Nanobody variants against an ArsR family regulator

The target was an ArsR family transcriptional regulator from Maricaulis.

Target sequence: MKARNALAGFAALAHPVRLALFRTLCDQAPEPASAGELAQGFDIPPSTMTGHLQALERAGLIRAERRSRFMLYSLNPAGTRELVSFLVDECCHNRPDLIGTDDEALEKAS

Starting nanobody, numbered sequentially along the chain: QVQLVESGGGMVQPGGSLRLSCAASGFKFKFFPMSWVRRAPGKGPEWVSTIRGGGGRTSYADSVKGRFTISRDNAKNTLYLQMNSLKPEDTALYYCTAPSPRYYEIDLTDLEYWGQGTQVTVSS

Computed backbone of the complex, before any changes:
Amino acid sequence: MKARNALAGFAALAHPVRLALFRTLCDQAPEPASAGELAQGFDIPPSTMTGHLQALERAGLIRAERRSRFMLYSLNPAGTRELVSFLVDECCHNRPDLIGTDDEALEKAS
Amino acid sequence: QVQLVESGGGMVQPGGSLRLSCAASGFKFKFFPMSWVRRAPGKGPEWVSTIRGGGGRTSYADSVKGRFTISRDNAKNTLYLQMNSLKPEDTALYYCTAPSPRYYEIDLTDLEYWGQGTQVTVSS
Repeated sequence: MKARNALAGFAALAHPVRLALFRTLCDQAPEPASAGELAQGFDIPPSTMTGHLQALERAGLIRAERRSRFMLYSLNPAGTRELVSFLVDECCHNRPDLIGTDDEALEKAS
Repeated sequence: QVQLVESGGGMVQPGGSLRLSCAASGFKFKFFPMSWVRRAPGKGPEWVSTIRGGGGRTSYADSVKGRFTISRDNAKNTLYLQMNSLKPEDTALYYCTAPSPRYYEIDLTDLEYWGQGTQVTVSS
């Protein structure tokens, strides 16, 4: 994963609403949700919610699927794993001791 | 209007079991973490357990680990607490709680809506 793509991933998560959306989609994965459902559930205007979802999608953390007249969003496990692996590689490629985690955490990230 | 209605409390002997239910309405239940909190006689509220919206992540107070199991049925908008190996010290009023829709701005332990509670009494 290139540093530019990693920066986009971190920037996408660096927002209270987008972090909550990411958590929600992780919790229900692989089940998708529409922007309308999420906007209603989080009490956020639909256009604002769509903007947040698109930012997460552009960063590769969630994916969009058109189903009939709806855009549905779900966790993108591959993109999420790439971002986590970037952190591990940058910090702990040859030095797992640097972040004070056990080998189990590094193995799960790989 | 958010509503949380607990049920399933009662009297039980030490070592017994009870299953509490909480019927939720007025919000998108499946998107939000839900918690059980209890208040024993003469004591303040004590957090018991929390479950995240997808049902896969749970947490428990040390005093109930291994004995209590929190679960949710998102299709029925219902939260559950299975309580096994009950002890006299589990005697309390048990509340179902939910965060506001804007819980993302607040620690997940900052709970905004409460049910009326259901009484659990464990006595020999």

Every structure and every verdict on binding described here came from computation, not from measurement.

The first round tried E105Y, which left predicted binding about unchanged. Glu105, in the nanobody's CDR3, had no consistent partner, whereas Tyr105 made a backbone hydrogen bond to target Arg23. Meanwhile, binder Arg52 lost its packing against Arg23 and binder Tyr103 left target Phe42, which may have offset the gain. The starting sequence remained the working design.

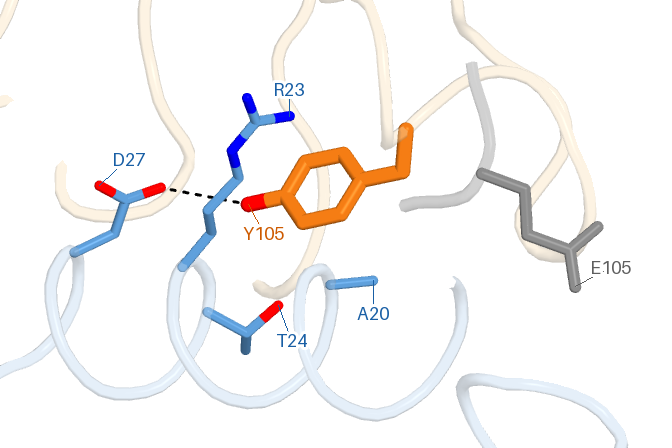
E105Y near target Ala20, Arg23, Thr24 and Asp27, with the old binder overlaid on the new pose, the old side chain gray, the new one orange and target residues blue. Here and below, any dashes link polar atoms that lie close in one sampled model; only those that persist from model to model count as bonds in the text.

F31Y + R57W was strongly disfavored by the calculation. In CDR1, Phe31 had nestled among target Thr24, Ala33, Glu37, Leu38 and Gly41, while Arg57 in CDR2 only grazed target Asp27. The variant could not be placed reliably on the target. Burying a tyrosine hydroxyl may have been costly, but its effect could not be separated from that of the bulky tryptophan.

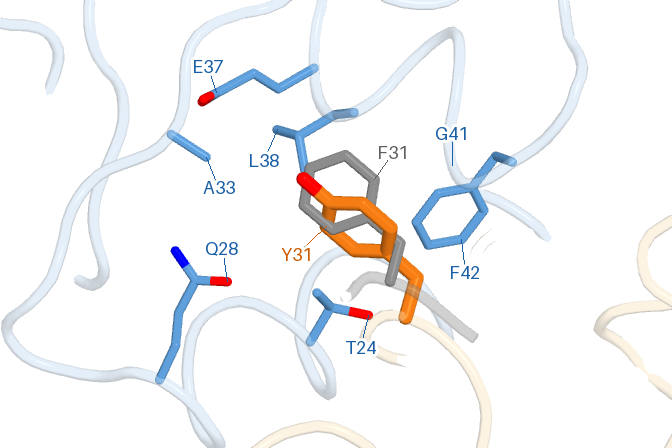
F31Y among target Thr24, Ala33, Glu37, Leu38 and Gly41.

With R102N, the nanobody was predicted to bind more weakly. Arg102 in CDR3 had formed a salt bridge with Asp43 in a target loop. The shorter, neutral asparagine could not supply that charge pairing, a plausible cause of the decline, although the model gave no dependable arrangement to inspect.

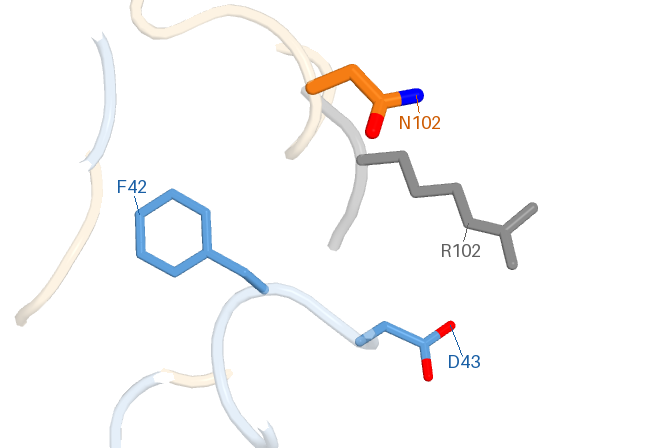
R102N beside target Phe42 and Asp43.

The calculation favored K28V + E105Y, which became the working design. In CDR1, Val28 lay against target Gln40 and Gly41, as the lysine had. Tyr105 brushed target Arg23 and Thr24, and binder Tyr103 again left target Phe42. Because E105Y alone had been neutral, the gain pointed to K28V, at least alongside Tyr105. A compact, nonpolar side chain may have covered this helical patch at less cost than a flexible, charged one.

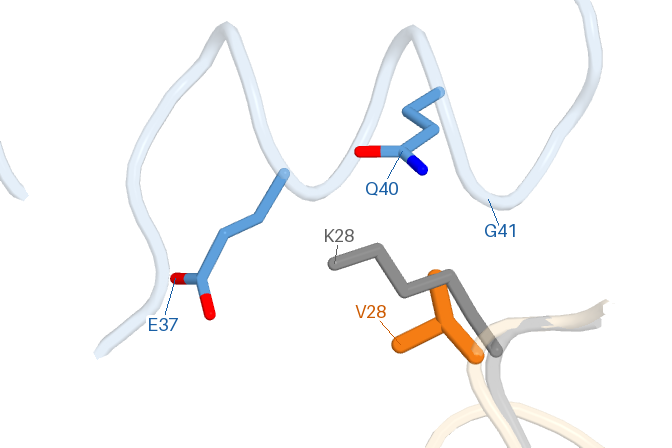
K28V with target Glu37, Gln40 and Gly41.

The P99T variant was predicted to bind more tightly and was carried forward. Neither residue at this CDR3 position held a lasting contact with the target. Nearby, however, binder Pro101 gained packing on target Gly41, and binder Arg102 settled against target Phe42 and hydrogen-bonded to its backbone. Binder Phe32 and Tyr104 lost contact with target Phe42 and Val17, respectively. Removing proline's backbone constraint probably let the loop seat itself differently.

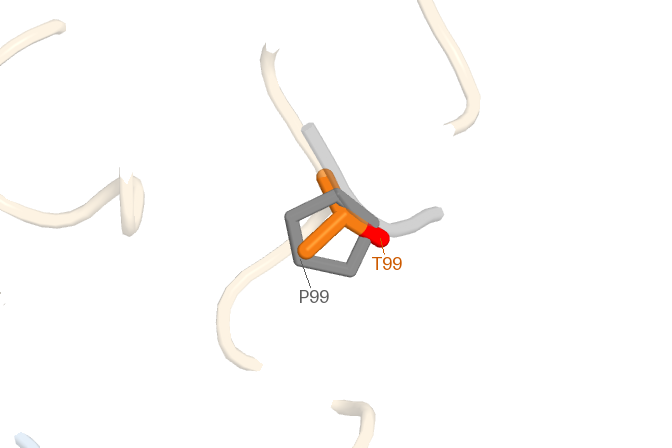
P99T, with no target residue near enough to draw.

The next round, V28L + R52Q, gave much weaker predicted binding. Leu28 kept the contact with target Gln40 but lost Gly41. In CDR2, Gln52 still rested against target Arg23 and Asp27, shedding both the arginine's like-charge encounter with the former and its salt bridge to the latter. Either mutation, or the two together, could have caused the drop.

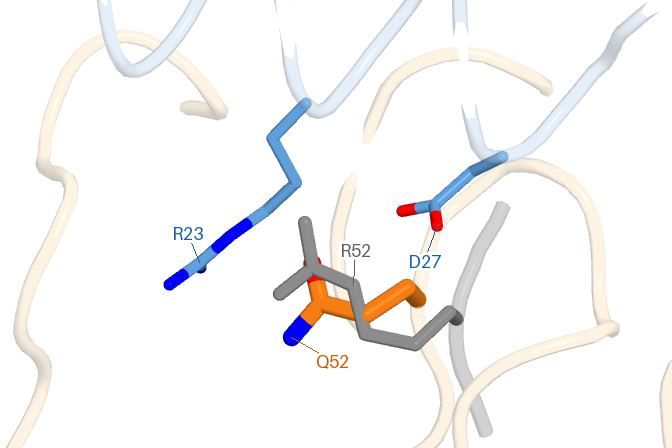
R52Q beside target Arg23 and Asp27.

E112A was strongly favored and entered the working design. This CDR3 position had no stable target contact before or after, so the effect appeared indirect. Binder Lys30 gained a backbone hydrogen bond to target Gln28, binder Arg57 a salt bridge to target Asp27, and binder Arg102 packing on target Ile44. In exchange, binder Arg52, Pro101 and Tyr104 stopped packing against target Arg23, Gly41 and Leu19, respectively. Removing a negative charge may have suited the rather acidic binding site, or altered how the loop sat.

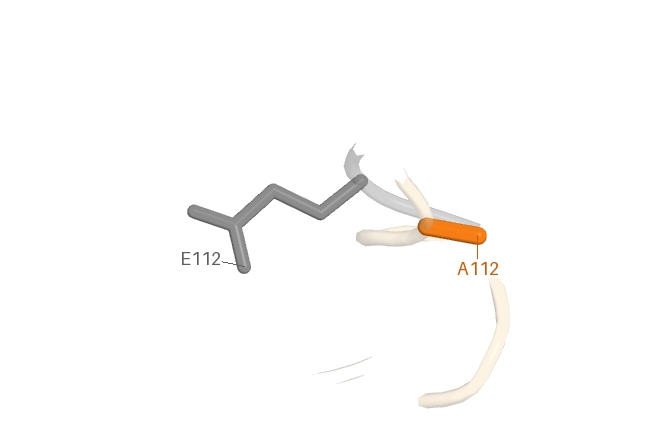
E112A, with no target residue within drawing range.

The calculation disfavored R52N + Y105N. Asn52 still touched target Asp27, with a hydrogen bond replacing the salt bridge. By this stage Tyr105 lay along target Ala20, Arg23 and Thr24, making a backbone hydrogen bond to Arg23 and a hydrogen bond to Asp27, whereas Asn105 scarcely reached Arg23. Binder Arg57 also lost its salt bridge, and binder Ile106 left target Pro16. Poorer coverage of the target helix was a likely cost, though the pairing obscured each mutation's share.

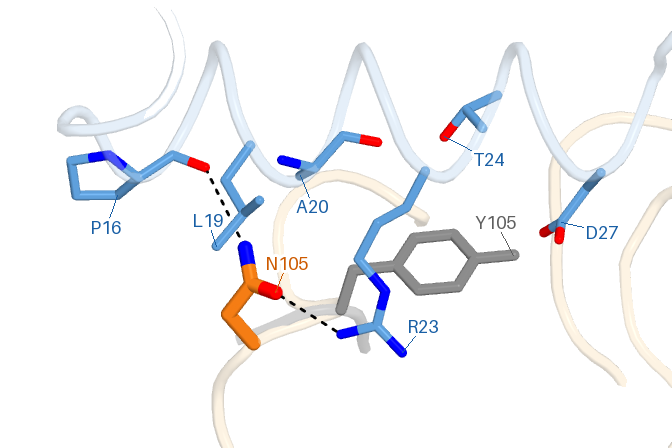
Y105N facing target Ala20, Arg23, Thr24 and Asp27.

R52S alone was predicted to bind more weakly. Ser52 hydrogen-bonded to target Asp27, and binder Gly53 and Gly54 added backbone hydrogen bonds to the same residue. Gone were the arginine's packing and the salt bridges from positions 52 and 57, along with the CDR1 contacts of Lys30 to target Gln28 and Phe32 to target Gly41. The new hydrogen bonds apparently did not make up for a much smaller side chain.

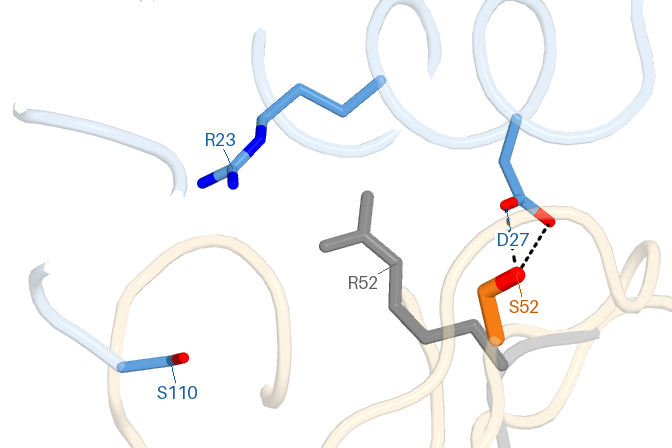
R52S with target Arg23, Asp27 and Ser110.

I106F, in CDR3, was disfavored. Phenylalanine leaned on target Pro16 as isoleucine had, but found no new partner. Binder Tyr105 lost its packing on target Thr24, and binder Arg57 its bridge to Asp27, suggesting that accommodating the ring disturbed the fit further along the helix.

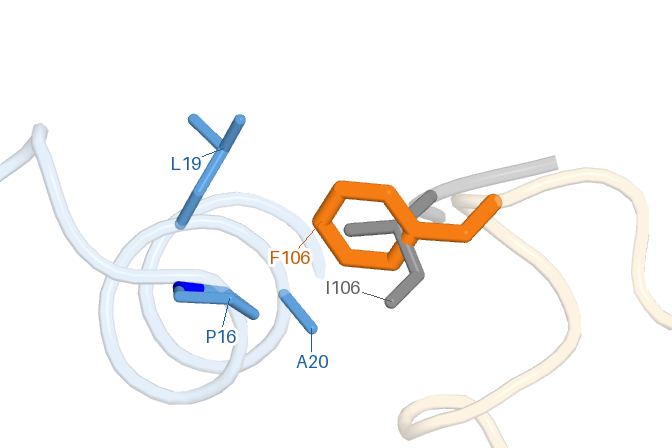
I106F near target Pro16, Leu19 and Ala20.

Predicted binding for I106W was also weaker than for the working design. The indole reached target Leu19 as well as Pro16 and hydrogen-bonded to the Pro16 backbone, yet the same Tyr105 and Arg57 contacts disappeared. Richer local contact seemed not to repay the disturbance caused by a large aromatic group.

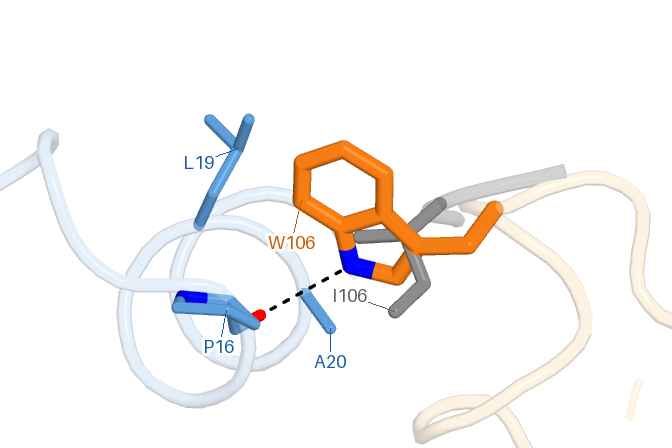
I106W near target Pro16, Leu19 and Ala20.

R57Y was disfavored by the calculation. Arg57 had paired with target Asp27, while tyrosine found no steady partner. Binder Tyr105 also shifted toward target Pro16 and Leu19, giving up Thr24 and its hydrogen bonds to Arg23 and Asp27, as binder Tyr104 moved onto Arg23. The cost may therefore have included a displaced CDR3 as well as the missing charge.

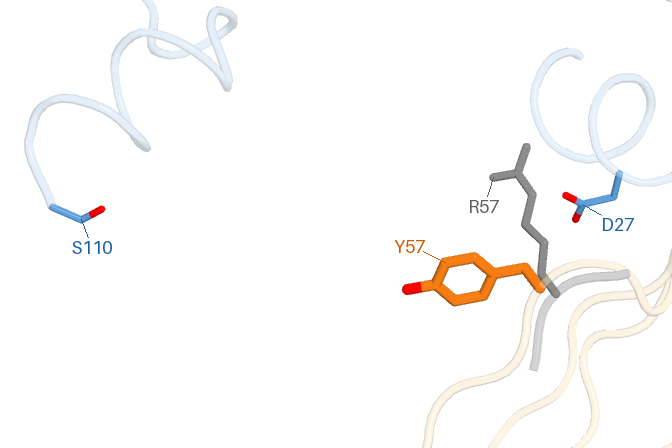
R57Y with target Asp27 and Ser110.

The K30F variant was predicted to bind far more weakly. Lys30 had tied CDR1 to the target through a salt bridge with Glu37 and a backbone hydrogen bond to Gln28, and phenylalanine offered no persistent contact in their place. Binder Phe31, Phe32 and Arg57 also lost their interactions with target Gln28, Gly41 and Asp27, respectively. The lysine thus appeared to anchor its aromatic neighbors as well as itself.

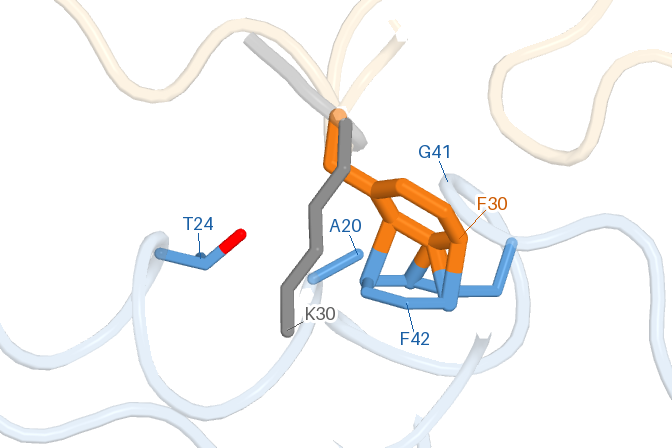
K30F, with the old binder overlaid on the new pose, and target Ala20, Thr24, Gly41 and Phe42.

R52L made little difference to predicted binding, and the working design kept its arginine. Leucine maintained packing on target Asp27 and removed the positive charge near target Arg23, while binder Gly53 and Gly54 gained backbone hydrogen bonds to Asp27. These changes seemed to balance the loss of that aspartate's salt bridges and its hydrogen bond from binder Tyr105. Serine had recruited the same glycines without the packing, so nonpolar bulk at position 52 may have mattered more than charge.

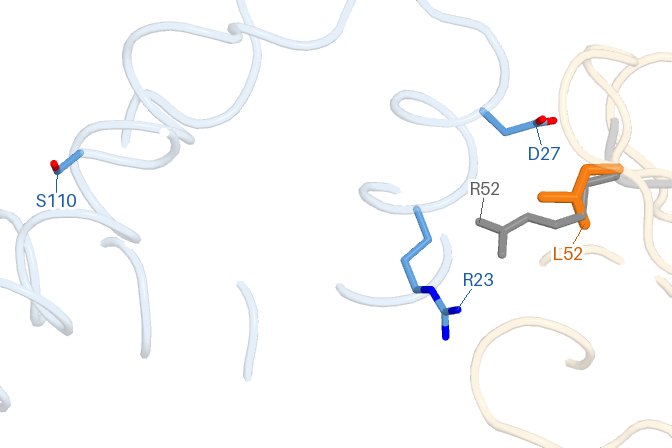
R52L with target Arg23, Asp27 and Ser110.

The calculation heavily disfavored G53D + S100D. Gly53 in CDR2 had just skimmed target Asp27 and Gln28, and Ser100 in CDR3 had lightly touched target Gly41. No trustworthy pose emerged for the variant. Crowding or repulsion from the target's acidic residues was plausible, but neither aspartate was tested alone.

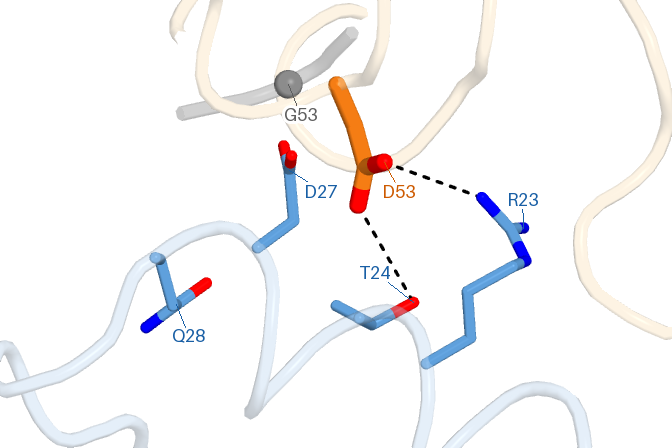
G53D near target Arg23, Thr24, Asp27 and Gln28.

P101L was predicted to bind much more weakly. Proline had rested on target Phe42, and leucine touched Gly41 as well, while binder Tyr104 gained packing on target Ala20 and Arg23. However, binder Arg102 lost its hydrogen bonds to the backbone of target Phe42 and Asp43, and the Arg57 salt bridge broke. The rigid proline had probably held CDR3 in a shape that presented Arg102 well.

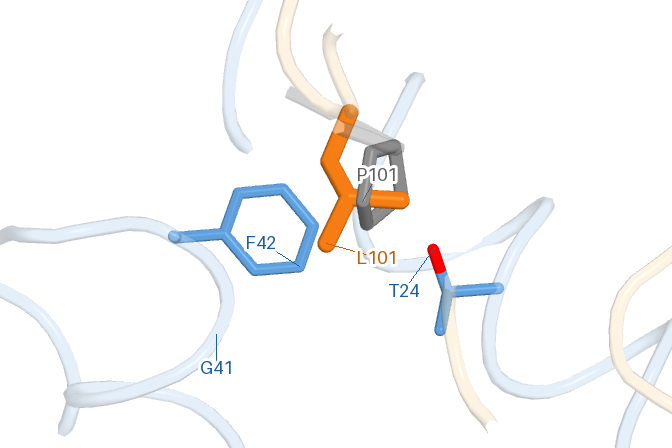
P101L beside target Thr24, Gly41 and Phe42.

The best design overall carried K28V + P99T + E105Y + E112A. It was predicted to bind far more tightly than the starting nanobody, with a confidently modeled interface.

Final sequence: QVQLVESGGGMVQPGGSLRLSCAASGFVFKFFPMSWVRRAPGKGPEWVSTIRGGGGRTSYADSVKGRFTISRDNAKNTLYLQMNSLKPEDTALYYCTATSPRYYYIDLTDLAYWGQGTQVTVSS

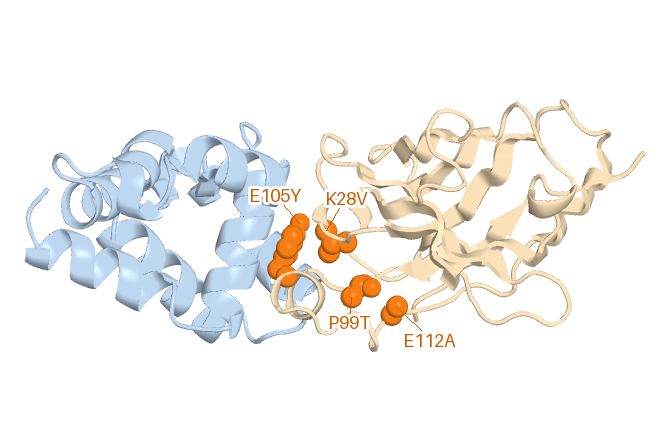
The whole final complex, with the target pale blue, the binder pale orange and side chains that differ from the start as orange spheres.

The predictions favored a binder that combined close packing with positive charge toward this target's acidic residues. In CDR1, that meant a compact Val28 on target Gln40 and Gly41, Lys30 paired with target Glu37, and the rings of Phe31 and Phe32 against target Thr24, Leu38 and Gly41. In CDR2, target Asp27 was best met by Arg57 together with a sizable residue at position 52, either arginine or leucine. In CDR3, a rigid Pro101 and a long, hydrogen-bonding Arg102 engaged target Phe42 through Ile44, while Tyr105 and an aliphatic Ile106 covered the target helix from Pro16 to Asp27. Away from direct contact, threonine was preferred to proline at binder position 99, and alanine to glutamate at 112.

The calculation disfavored aromatic replacements at binder positions 30, 57 and 106, serine at 52, leucine at 101, asparagine at 102, and aspartates added together at 53 and 100. Extra local contact was a poor trade when it unsettled the hydrogen bonds and packing of neighboring residues.